Interviewer: The target is the glutamine amidotransferase type-1 domain of the multifunctional tryptophan biosynthesis protein from Penicillium chrysogenum.

Target sequence: NVILIDNYDSFTWNIYQYLVLEGATVTVYRNDEVTVEDLVAKKPTQLVISPGPGHPDTDAGISNAVIKHFSGKVPIFGVCMGQQCMITSFGGKVDVTGEILHGKTSELKHDSKGVYQGLPTSLEVTRYHSLAGTHSTIPDCLEVTSRVELGDASGKNIIMGVRHKEFAVEGVQFHPESILTQYGRKMFRNFLELTAGTWDN

Starting minibinder: QSEEERRARIRRLRREVDEELRINRALLRAFAANGEMSPKDAEEYFAQYREDMEELFRDYAASQ

Designer: All structures and binding effects here are predictions, not measurements.

Interviewer: Label the binder mutant D52→W with L56→F, in helix 2, as gain, loss or neutral.

Designer: The starting design has no reliable placement, so the old contacts are unknown. A predicted loss. The mutant can't be placed either, leaving no contacts to explain why.

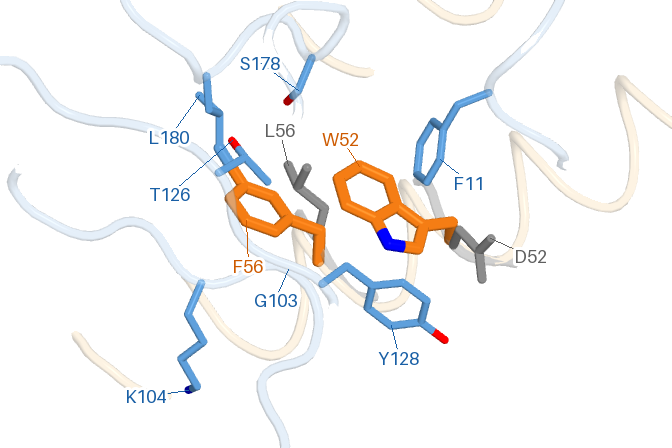
D52→W and L56→F near target F11, Y128 and L180, with old side chains gray, new ones orange and target residues blue. These views use one predicted model apiece and draw its polar contacts as dashes; some don't hold up in repeat predictions, and the text doesn't count them.

Interviewer: Should I expect D41→N, E55→M and D59→L, also in helix 2, to boost binding?

Designer: No, expect a decline from the start. The binding mode stays uncertain, as does the cause.

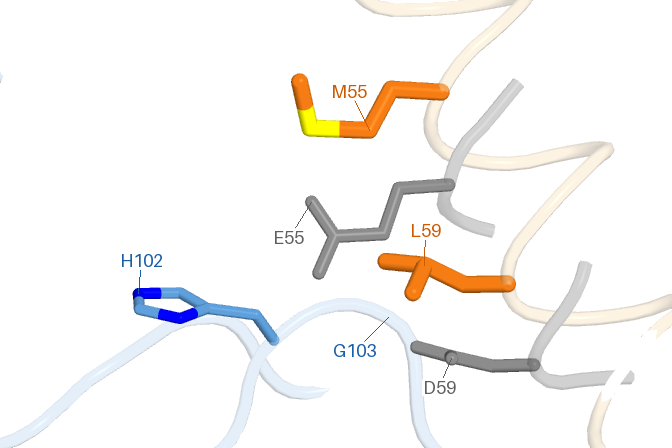
D59→L and E55→M near target H102 and G103.

Interviewer: How would D59→N and Y60→W, late in helix 2, change the interaction?

Designer: They are predicted to strengthen it greatly, and this mutant becomes the template for further replacements. It adopts a definite pose: N59 hydrogen-bonds to the backbone of target H102 and rests against target K104, while W60 meets target L180. The amide can donate a hydrogen bond where aspartate cannot, and the larger ring may cover more leucine surface. Either could be responsible.

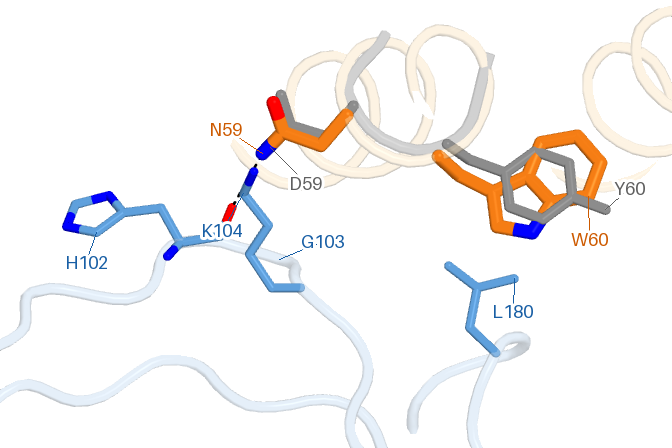
D59→N and Y60→W near target H102, K104 and L180.

Interviewer: In helix 1, E20 touches target I179, and F31 lies against target W13 and Y16. Give me a call on E20→D with F31→L: keep, cut or indifferent?

Designer: Indifferent; predicted binding is flat, so the template stays. Both positions retain their partners. Elsewhere, new contacts with target F11 and G103 may offset lost ones with target Y8, W13 and R30.

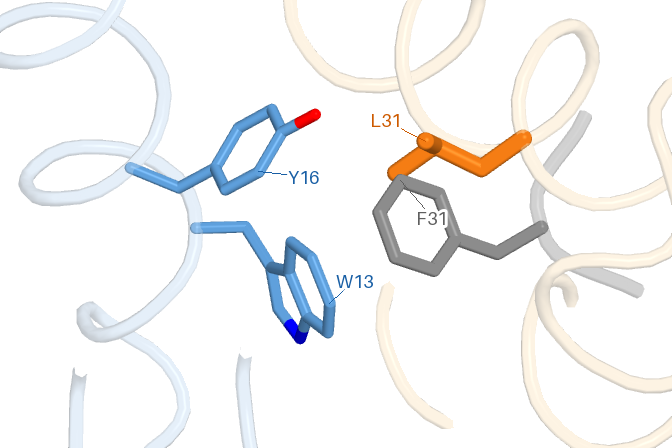
F31→L beside target W13 and Y16.

Interviewer: I23, in helix 1, grazes target Q17. D52 hydrogen-bonds to target S10 and, through its backbone, target Y128, and touches target F11. Do I23→Y and D52→G make the association less stable?

Designer: Yes, far less stable in the prediction, with no dependable pose. Glycine removes the side chain and may loosen the helix, though the bulky tyrosine could also interfere.

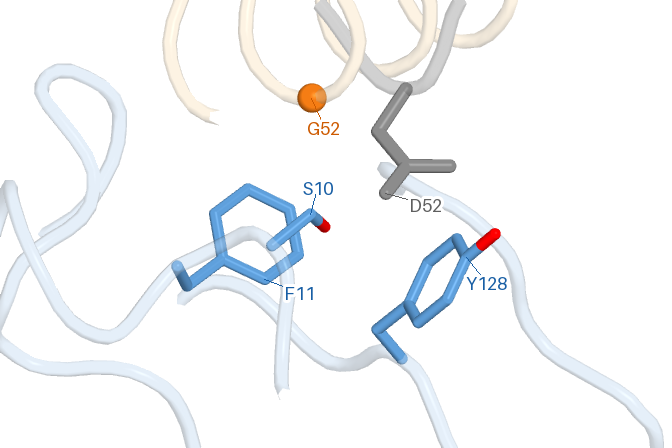
D52→G near target S10, F11 and Y128.

Interviewer: N24, in helix 1, brushes target S10, W13 and N14. In helix 2, Q48 touches target S10, and E55 target H102. After N24→T, Q48→H and E55→N, is binding more or less avid?

Designer: Much less avid, the prediction suggests, and the placement becomes uncertain. Threonine's branching may suit the helix poorly, but no replacement can be singled out.

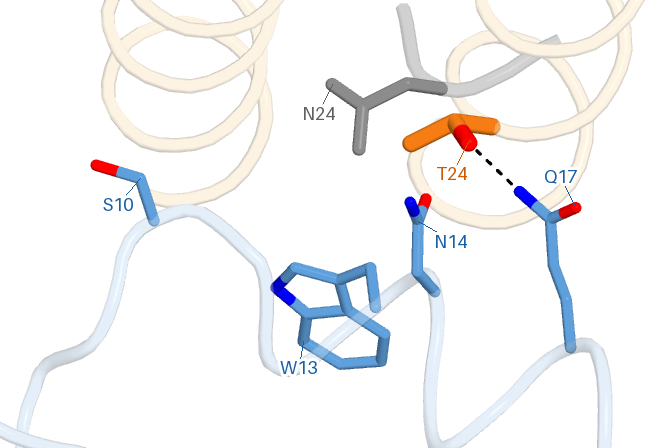
N24→T near target S10, W13, N14 and Q17.

Interviewer: E20 touches target I179, while R22 has no lasting partner. Y49, in helix 2, lies against target S10, F11 and N14, hydrogen-bonding to the last. Label E20→D, R22→A and Y49→H together: gain, loss or neutral?

Designer: A predicted gain, and the new template. H49 hydrogen-bonds to the backbone of target S10 and stays against target F11. D20 and N24 now hydrogen-bond to target N14, and binder M53 reaches target F11. The smaller ring may give helix 1 access to that asparagine, although the three replacements aren't separated.

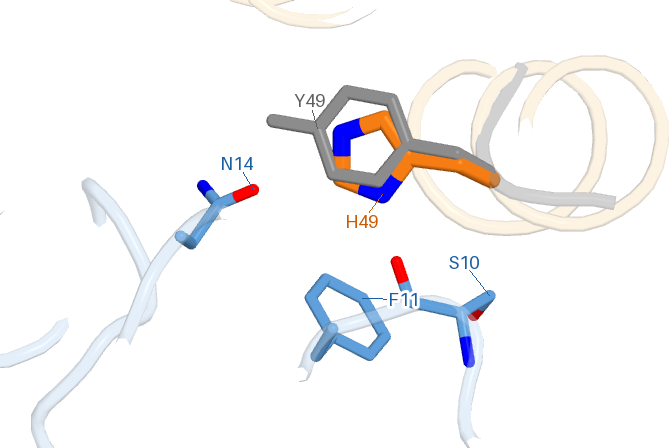
Y49→H near target S10, F11 and N14.

Interviewer: I23 skims target Q17, and M53, in helix 2, contacts target F11 and I179. Should I expect a boost from I23→S with M53→L?

Designer: No, expect little change; the template stays. S23 hydrogen-bonds to target Q17, while L53 keeps target F11 but loses target I179. The polar gain may balance leucine's shorter reach.

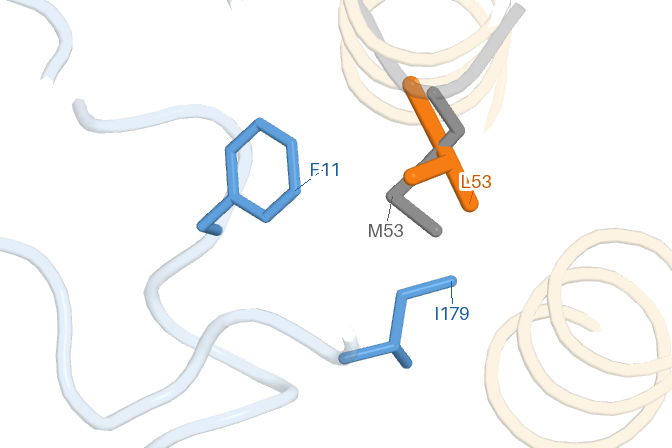
M53→L beside target F11 and I179.

Interviewer: L13, in helix 1, rests on target I179 and L180, M53 on target F11 and I179, and L56 on target Y128 and L180. How would L13→T, M53→L and L56→M change the interaction?

Designer: They would sharply weaken it, by prediction. The pose shifts, none of the new residues holds a steady contact, and E55 leaves target H102. Small, polar threonine probably covers this hydrophobic patch poorly, and the other replacements may compound that.

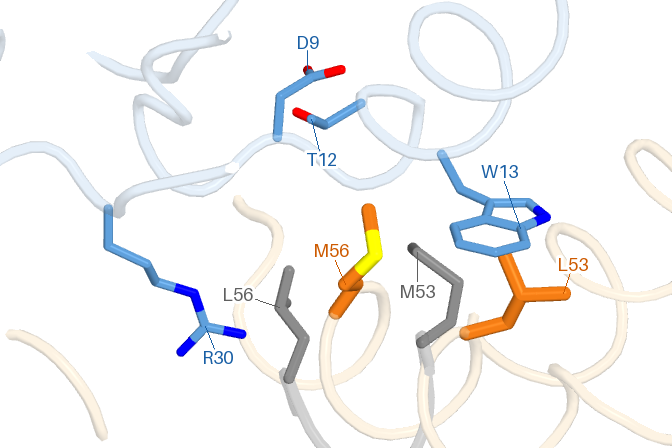
L56→M and M53→L, with the binders overlaid and target D9, T12, W13 and R30 drawn.

Interviewer: L27, in helix 1, contacts target Y16 and Q17. H49 hydrogen-bonds to target S10 and touches target F11. Your call on L27→F with H49→F?

Designer: Cut; modelled binding worsens greatly. F27 retains only target Q17. F49 touches target F11 and N14, but its ring cannot supply histidine's hydrogen bond. N24's bond to target N14, D41's salt bridge to target R30 and binder Y45's contact with target Y8 also disappear, suggesting that the rings disturb the wider fit.

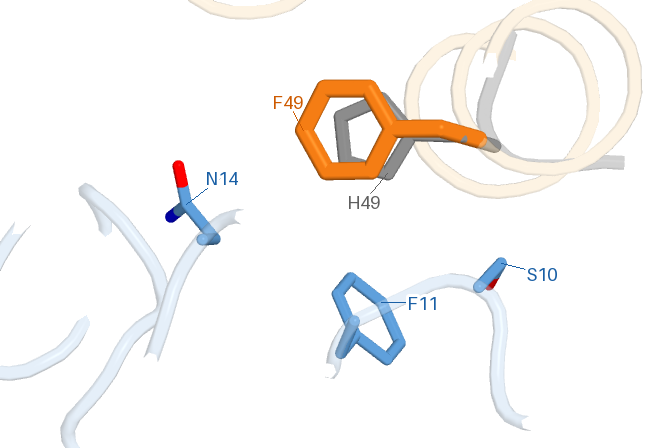
H49→F near target S10, F11 and N14.

Interviewer: F31 covers target W13 and Y16, and L56 target Y128 and L180. Do F31→G and L56→M make the association less stable?

Designer: Yes, computed stability falls. G31 has no steady partner, while M56 trades target Y128 for target G103 and I179. Uncovering the aromatic pair is a plausible cost, but methionine may contribute.

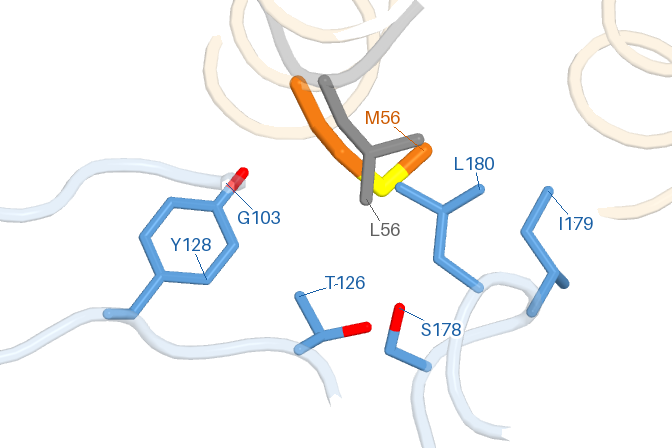
L56→M near target G103, Y128, I179 and L180.

Interviewer: D20 hydrogen-bonds to target N14, and F31 covers that same aromatic pair. After D20→E and F31→L, does the binder hold more or less avidly?

Designer: Less avidly, according to the prediction. E20 keeps the bond and adds target I179, but L31 loses target Y16, and Y45 loses target Y8. The reduced aromatic packing may matter, or the longer acid may fit less comfortably.

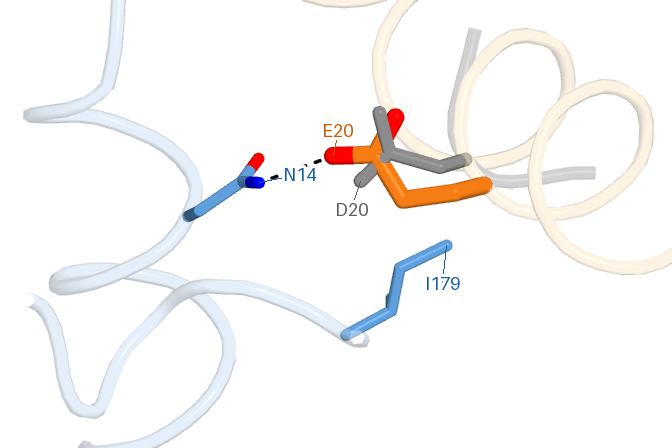
D20→E near target N14 and I179.

Interviewer: Now pair F31→L, at target W13 and Y16, with I23→S, at the edge of target Q17. Gain, loss or neutral?

Designer: Neutral in predicted binding, so the template stays. S23 only grazes target Q17, L31 keeps just target W13, and Y45 trades packing against target Y8 for target D6. Leucine's tolerance here hints that D20→E contributes to the previous decline.

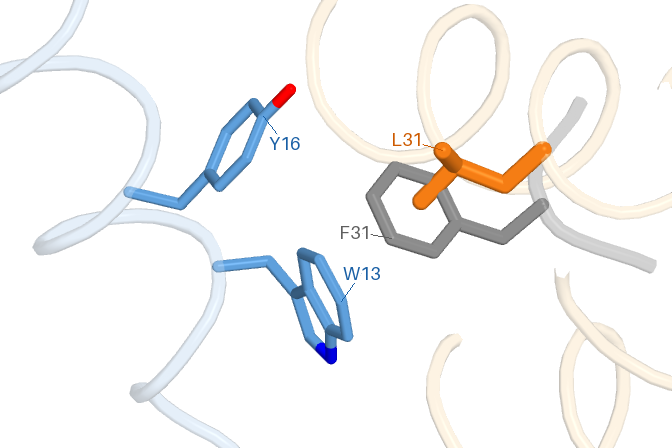
F31→L near target W13 and Y16.

Interviewer: Q48 touches target S10, and E55 both touches and hydrogen-bonds to target H102. Should I expect Q48→N with E55→Y to boost binding?

Designer: No, expect about the same, and neither is carried forward. The shorter N48 scarcely reaches target S10, and Y55 lies against target H102 without the hydrogen bond. That bond may be dispensable, or ring packing may compensate.

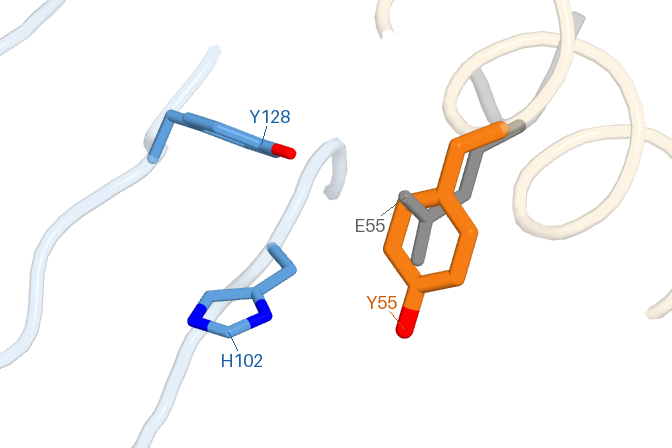
E55→Y near target H102 and Y128.

Interviewer: N24 hydrogen-bonds to target N14, F31 covers target W13 and Y16, and E55 hydrogen-bonds to target H102. How would N24→E, F31→E and E55→Q change the interaction?

Designer: They are predicted to weaken it severely, leaving no reliable placement. Burying new negative charges around target W13 is probably costly, though the individual effects are unresolved.

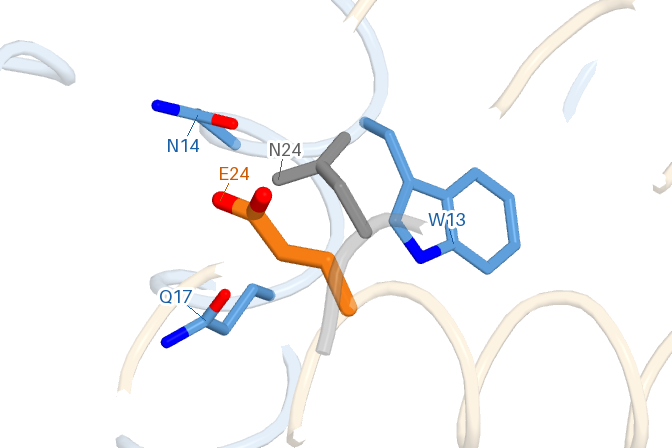
N24→E near target W13, N14 and Q17.

Interviewer: Which design is best overall?

Designer: The template carrying E20→D, R22→A, Y49→H, D59→N and Y60→W. It is predicted to bind far better than the start, with a confidently modelled interface.

Final sequence: QSEEERRARIRRLRREVDEDLAINRALLRAFAANGEMSPKDAEEYFAQHREDMEELFRNWAASQ

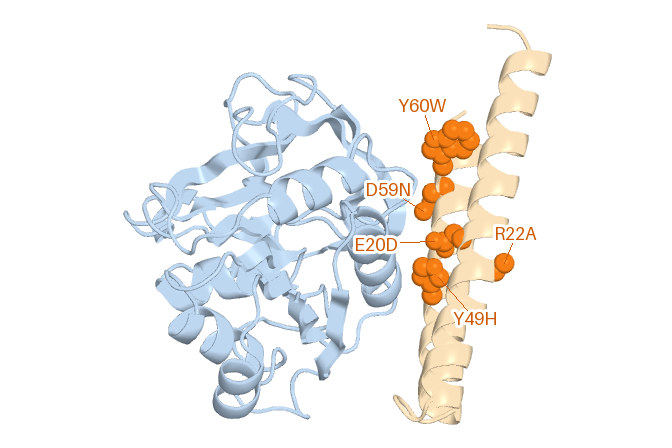
The final complex, with the target pale blue, the binder pale orange and side chains differing from the start as orange spheres.

Interviewer: What does this target want from a binder?

Designer: The predictions favor hydrophobic cover in two places. Binder L13, M53, L56 and W60 cover target F11, Y128, I179 and L180, while binder L27, L28, F31 and M37 gather around target W13 and Y16.

They also favor compact polar partners: D20 and N24 for target N14, H49 and D52 for target S10, and N59 for the backbone of target H102. Binder D41 and Y45 add a salt bridge and a hydrogen bond to target R30.

Serine at binder position 23, asparagine at 48, tyrosine at 55 and leucine at 31 or 53 appear tolerable in some combinations. The predictions discourage mutants with glycine at 31 or 52, acids at 24 and 31, threonine at 13, phenylalanine at 27 and 49, or methionine or phenylalanine at 56. Because every mutant combines replacements, each single-position preference remains an inference.